# Designing a minibinder against a bacterial PIN domain protein

The target is a bacterial nucleic acid-binding protein containing a PIN domain.

Target sequence: MILVDSSIWVCYYRAEGEEKIKKTIKEAISNDLIAINGIIMVEILSGISRKEEYKKVESDFLGFHILPLDEKAFLDASELGSSLRREGIRVPSTDLIIAASAISYGHILYHMDSHFDLVSKHTKLEAKNYGKKK

Starting binder sequence: SKLPASVRVAARQAARVFTREGRELTEALGRRALEDFLAEMGAEDLTPEQREDAFRRMLEQARELMQ

Co-folded model of the target and the binder:
Amino acid sequence: MILVDSSIWVCYYRAEGEEKIKKTIKEAISNDLIAINGIIMVEILSGISRKEEYKKVESDFLGFHILPLDEKAFLDASELGSSLRREGIRVPSTDLIIAASAISYGHILYHMDSHFDLVSKHTKLEAKNYGKKK
Amino acid sequence: SKLPASVRVAARQAARVFTREGRELTEALGRRALEDFLAEMGAEDLTPEQREDAFRRMLEQARELMQ
């Protein structure tokens, strides 16, 4: 299973988006390998003003595995954030929730956000950056 | 499950869309929605048994969401 961050979804739904990302995600969808959570859903859907596009993306997301955001999810993210802070690392709360969920479910996080690279170096997070590092 | 992965996605998608919209899940509407999502996934070549199993799976998931 892969947890697909909002940064990937932005690229996936963009007309000029990288074809490698589109192919990778389409293949994962067809194999029922996609996970998301409520943070990702809000970040992507709330940015869509066209009703037809909103309905299409909402329908797509409703076919995926949706990881619940419950008390455990928030406490896991809080612990992750506290641990990173003791090492001098500050990560936005939304990224902490996404990273902690990936760790808890044993999912690989697909992303284009350097915060997740930093988290991966200091935690059990398995992450794959599809952005340019160089 | 004996169902292909793409069929499992379509069944979940259909169940959640119906529950989200609050529509009455009649057999005719449910089957039409399932067929539309199966087509979108490229999963139209199913045996009658697989097609019925996919619809049953959709109904089970929809009922669980309503609880």

All structures and binding effects described here are computed predictions, and none has been measured.

## Helix 1 near target N31 and D32

The first variant, R12Q, is disfavored by the calculation. In the starting design, R12 on binder helix 1 forms a salt bridge with target D32 and donates a hydrogen bond to the backbone of target G63. Glutamine is neutral and shorter, so it probably cannot tie those two sites together. The variant has no reliable predicted placement on the target, so this explanation rests on the original contacts.

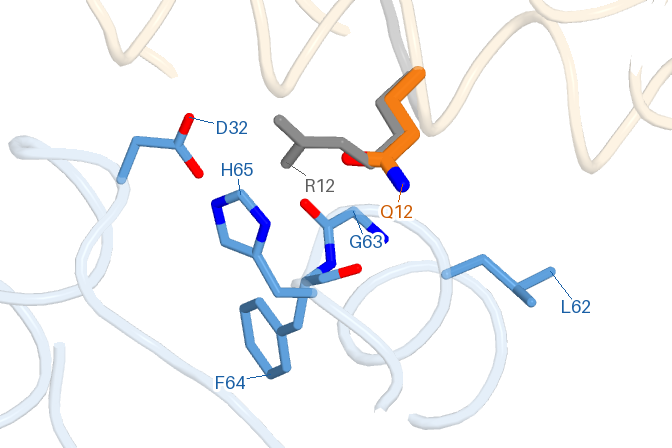
R12Q overlaid on the earlier design's pose, with the old side chain in gray, the new one in orange, and target residues including D32 and G63 in blue. Dashes in these pictures mark polar contacts in a single prediction; the text follows the consensus of the predictions, so the two can differ.

The calculation also disfavors V9E. Binder V9, one turn earlier on the same helix, rests against target D32 and G63. Glutamate would put a negative charge beside the D32 carboxylate and remove a compact nonpolar contact, which may be why no convincing complex emerges.

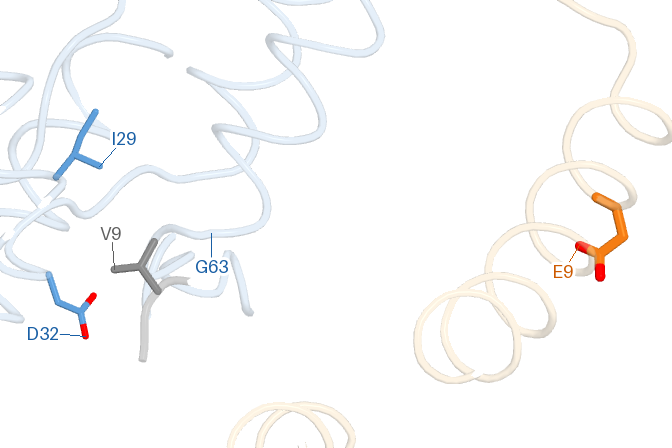
V9E superimposed on the earlier pose, beside target I29, D32 and G63.

A5V is disfavored relative to the starting design. Binder A5 touches target N31 with its single methyl group, while the valine variant's binding mode is uncertain. Valine branches close to the backbone and suits a helix less well than alanine, so crowding or a less stable helix could be responsible.

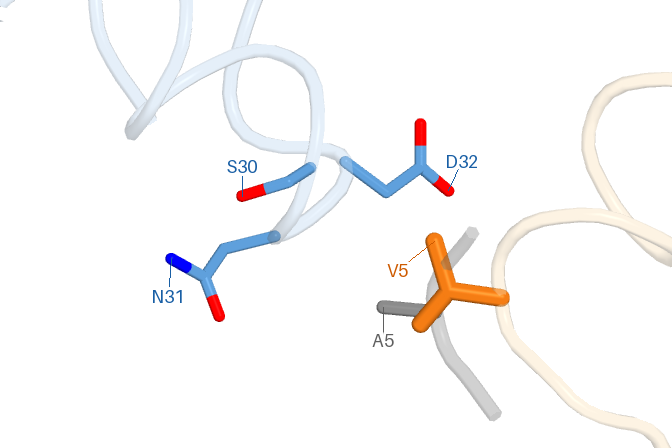
A5V with target S30, N31 and D32.

## Helix 1 along the target's S59–G63 stretch

Made together, V9T+V17F are disfavored by the calculation. Threonine keeps the shape of binder V9 but adds a hydroxyl where it meets target D32 and G63. Phenylalanine puts a large ring where binder V17 lies against target S59. The variant cannot be docked with confidence, and either substitution could be the cause.

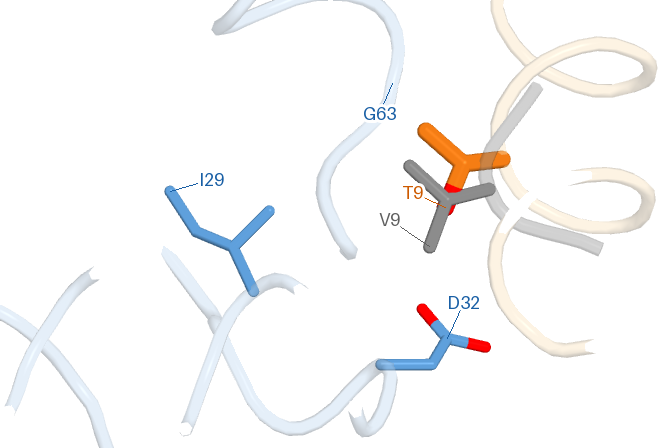
The V9T substitution near target I29, D32 and G63.

With Q13I, the result is again a variant the calculation disfavors. Binder Q13 lies across target S59 and G63 and hydrogen bonds to both the side chain and the backbone of S59. Isoleucine's side chain can make neither bond, and the predicted pose becomes unreliable. The site seems to need reach and a polar tip.

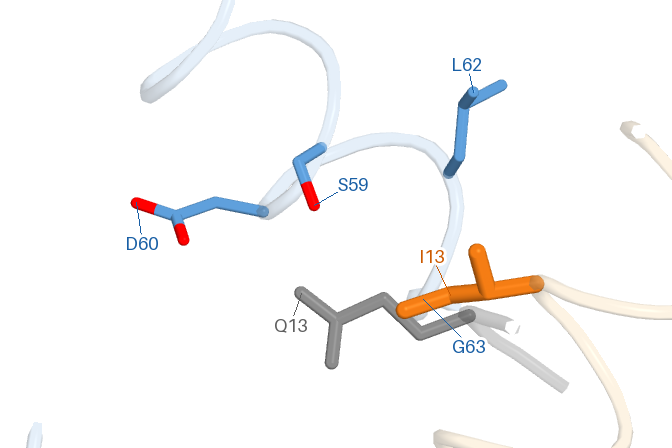
Q13I alongside target S59, D60, L62 and G63.

Q13R is favored by the calculation and becomes the best design so far. Arginine keeps the hydrogen bonds to target S59 and the contact with S59 and G63, and it adds a salt bridge to target D60. It also brings its positive charge near target K56, but the new ion pair appears to outweigh that repulsion. The following variants carry R13.

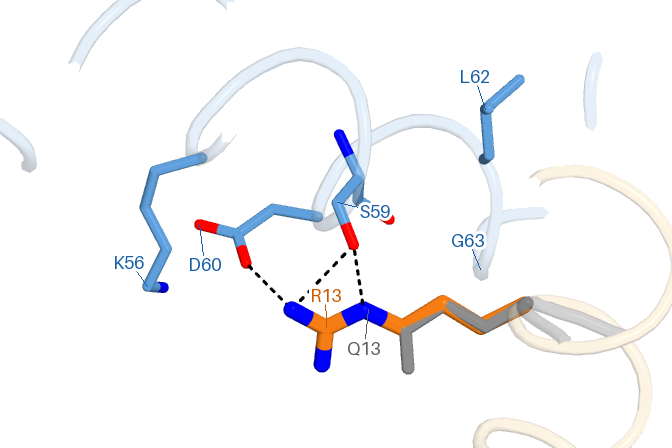
Q13R among target K56, S59, D60, L62 and G63.

Changing that arginine through R13H is strongly disfavored against the best design so far. Histidine is shorter, more rigid and mostly uncharged at neutral pH. It is unlikely to reach target D60 while keeping arginine's bonds to S59, and the model finds no dependable arrangement for the complex.

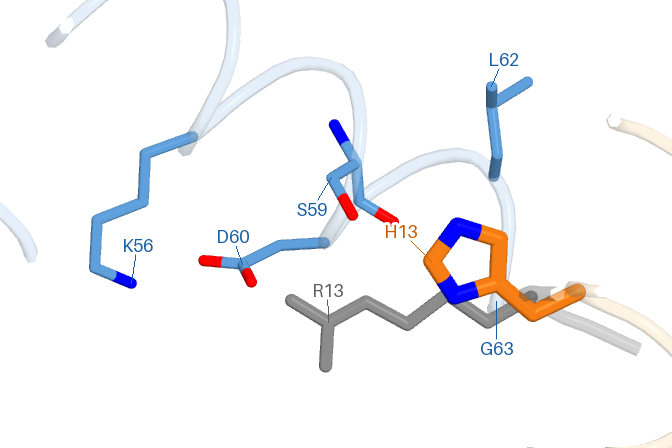
R13H with target K56, S59, D60, L62 and G63.

The calculation heavily disfavors V17Q. Binder V17 offers a small nonpolar surface to target S59, and replacing it with a longer, polar side chain leaves the binding mode unresolved. Glutamine may be a poor fit for the space, although that modest contact does not fully explain so large an effect.

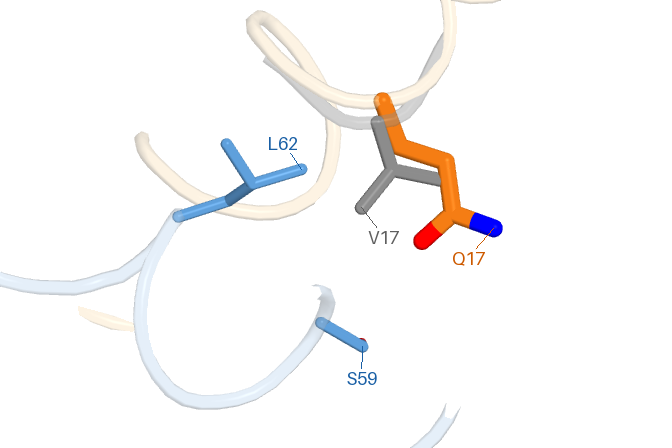
V17Q next to target S59 and L62.

## Helix 2 and the arginines of helix 1

E40A is neither favored nor disfavored by the calculation, so it is not carried forward. In the best design so far, E40 on binder helix 2 sits near target D60, another negative charge, and lacks the salt bridge to target K56 seen in the starting design. Alanine removes the possible repulsion but makes no consistent contact of its own. Position 40 seems to contribute little in this design.

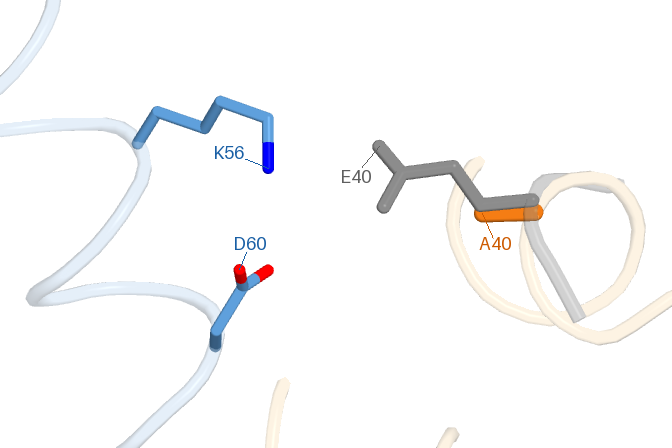
E40A near target K56 and D60.

The pair R12K+E40D is disfavored by a wide margin. Binder R12 now touches target H65 as well as bonding to D32 and the G63 backbone. Lysine keeps the charge but lacks the broad guanidinium group that can serve several partners at once. Aspartate shortens binder residue 40 while retaining the negative charge that lay near target D60. No trustworthy pose results. The indifference to E40A makes R12K the likelier cause, but the two effects are not separated.

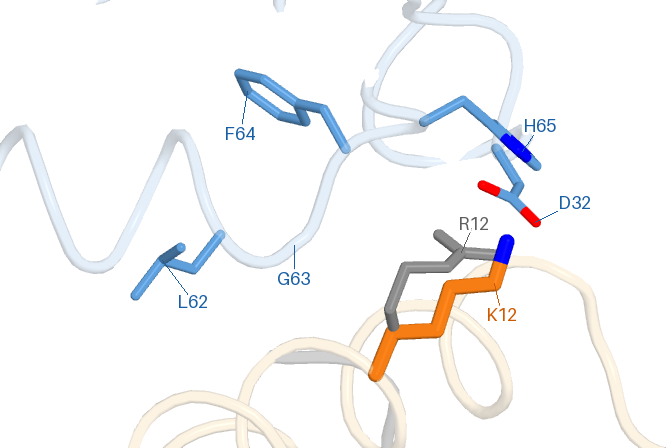
R12K laid onto the earlier pose, with target D32, G63, H65 and their neighbors.

On its own, R12Y is strongly disfavored by the calculation. Tyrosine is large and can donate a hydrogen bond, but it cannot form a salt bridge with target D32, and its stiff ring is unlikely to follow arginine's path to G63 and H65. The variant's placement is uncertain, which suggests that size and polarity alone are not enough here.

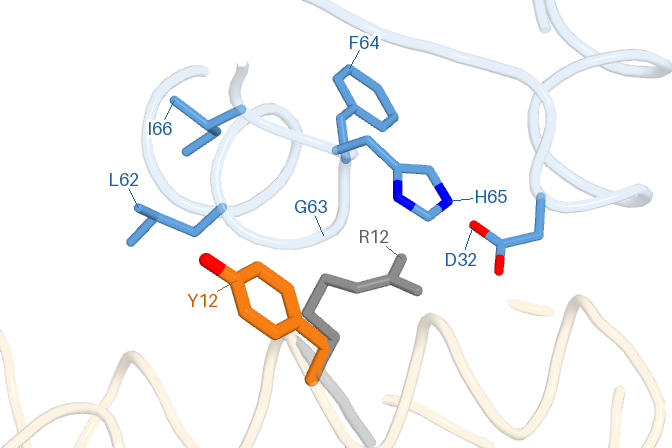
R12Y overlaid on the earlier pose, near target D32 and L62 through I66.

The calculation sharply disfavors R13I+R16K, for which it gives no well-defined complex. Isoleucine removes the polar links from binder residue 13 to target S59 and D60. Binder R16 hydrogen bonds to the backbones of target L62 and F64 while lying against L62 and I66, an arrangement lysine may struggle to copy. Isoleucine at position 13 was already disfavored alone, so the cost of R16K remains unknown.

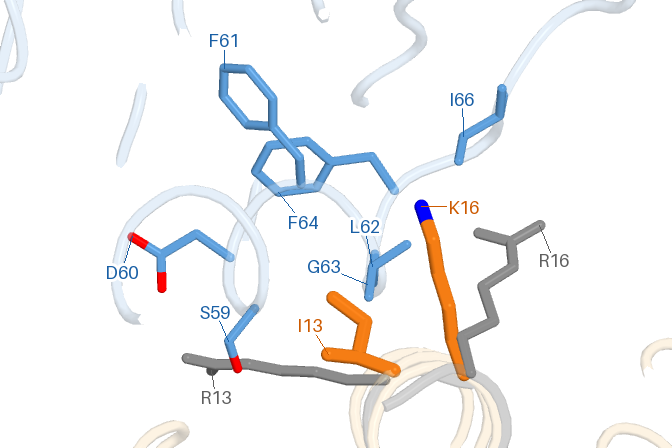
R13I+R16K superimposed on the earlier pose, with target residues including S59, D60, L62, F64 and I66.

Reversing the charge with R13E is also strongly disfavored. Glutamate would face target D60 with a negative charge where arginine makes a salt bridge, and it cannot donate a hydrogen bond to the S59 backbone. Any attraction to nearby target K56 seems insufficient, since the variant does not settle into a credible pose.

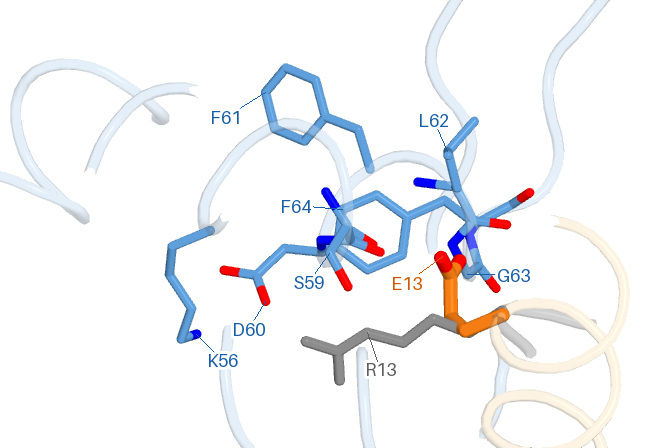
R13E laid onto the earlier pose, near target K56 and S59 through F64.

## The start of helix 1, and helix 3

S6Q+E60P is strongly favored by the calculation, and both substitutions join R13 in the best design so far. Binder S6 made a backbone-to-backbone hydrogen bond with target S30, whereas Q6 rests against that residue. Binder position 60, in helix 3, has no persistent contact with the target as either glutamate or proline.

Contacts shift elsewhere too. Binder K2 gains a salt bridge to target E27, binder R12 settles against target G63, and binder R20 leans on target E58, while binder R13 loses its hydrogen bond to the S59 backbone. This looks like a small reseating of helix 1. Glutamine could cause it directly, or proline could act by reshaping helix 3, so neither can take the credit alone.

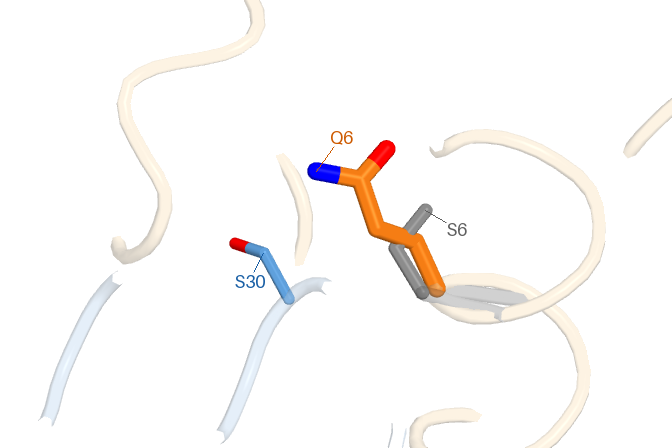
The S6Q substitution beside target S30.

Against this new design, Q6E+L65E is heavily disfavored by the calculation. Binder E6 still touches target S30, and binder position 65, in helix 3, has no lasting target contact before or after. Binder R13 regains its bond to the S59 backbone, but three contacts disappear: binder K2 with target E27, the close fit of binder R12 against target G63, and binder V17 with target L62. Added negative charge near the target's acidic residues might displace helix 1, or losing leucine might loosen the binder's fold. The contacts do not distinguish these possibilities.

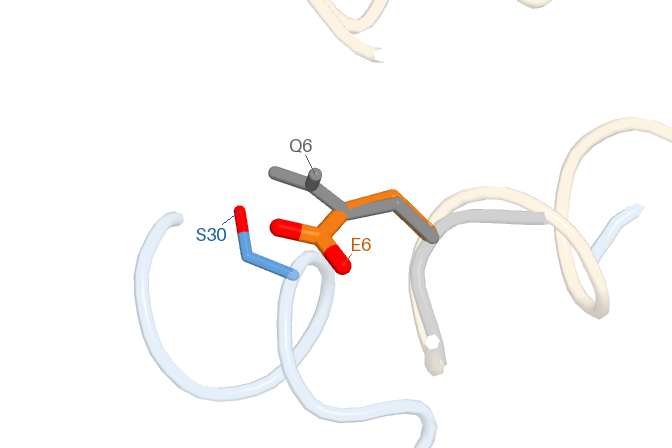
The Q6E substitution beside target S30.

## Contacts with target D32 and I29

R12L+M41Y is disfavored by the calculation, and by a large amount. Leucine can supply neither binder R12's salt bridge to target D32 nor its hydrogen bond to the G63 backbone. On helix 2, tyrosine replaces the flexible binder M41, which nestles against target I29, with a rigid ring. The complex is no longer predicted with confidence. Earlier results at position 12 make leucine a sufficient suspect, leaving the effect of M41Y open.

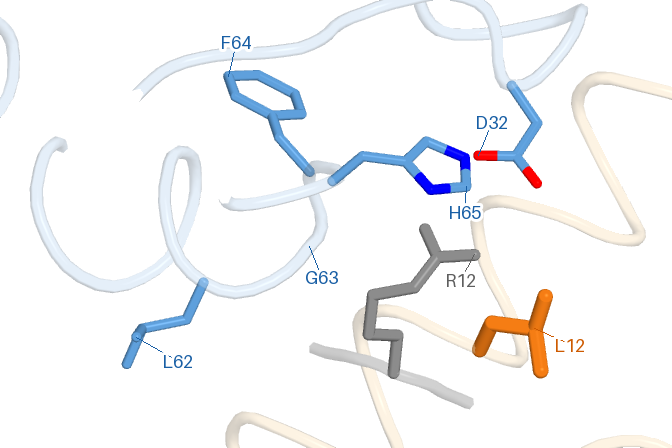
R12L overlaid on the earlier pose, with target D32 and L62 through H65.

## The whole interface

The best design overall carries S6Q+Q13R+E60P. The calculation strongly favors it over the starting design and predicts its interface with confidence.

Final binder sequence: SKLPAQVRVAARRAARVFTREGRELTEALGRRALEDFLAEMGAEDLTPEQREDAFRRMLPQARELMQ

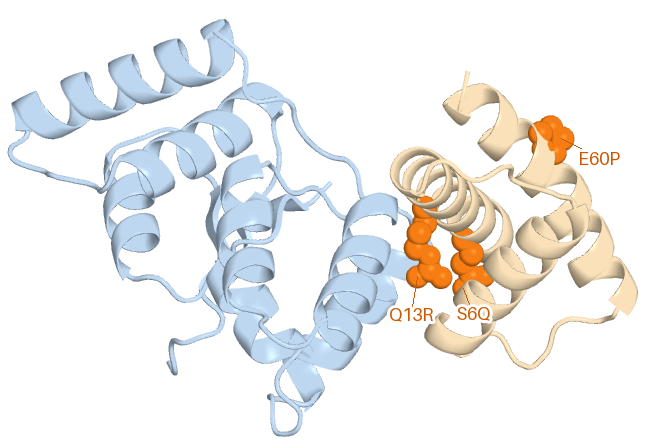
The final complex, with the target in pale blue, the binder in pale orange, and side chains that differ from the start as orange spheres.

The predictions favor a binder helix that presents positive side chains to the target's acidic residues and exposed backbone. Arginine is the preferred residue tried at binder position 12, linking target D32 and G63, and at position 13, pairing with target D60. Binder K2, R8 and R20 form salt bridges with target E27, D32 and E58, respectively, and binder R16 grips the backbone of target L62 and F64, though none of these four was tested alone.

Between the charges, the predictions favor small nonpolar residues: binder A5 against target N31, V9 against D32 and G63, and V17 against S59 and L62. Binder F37 and M41 cover target I29, while position 40 tolerates alanine. Binder Q6, beside target S30, and P60 are supported only as a pair. The predictions argue against acidic residues at binder positions 9 and 13, replacing either R12 or R13, adding bulk at position 5, and putting a longer polar side chain at position 17.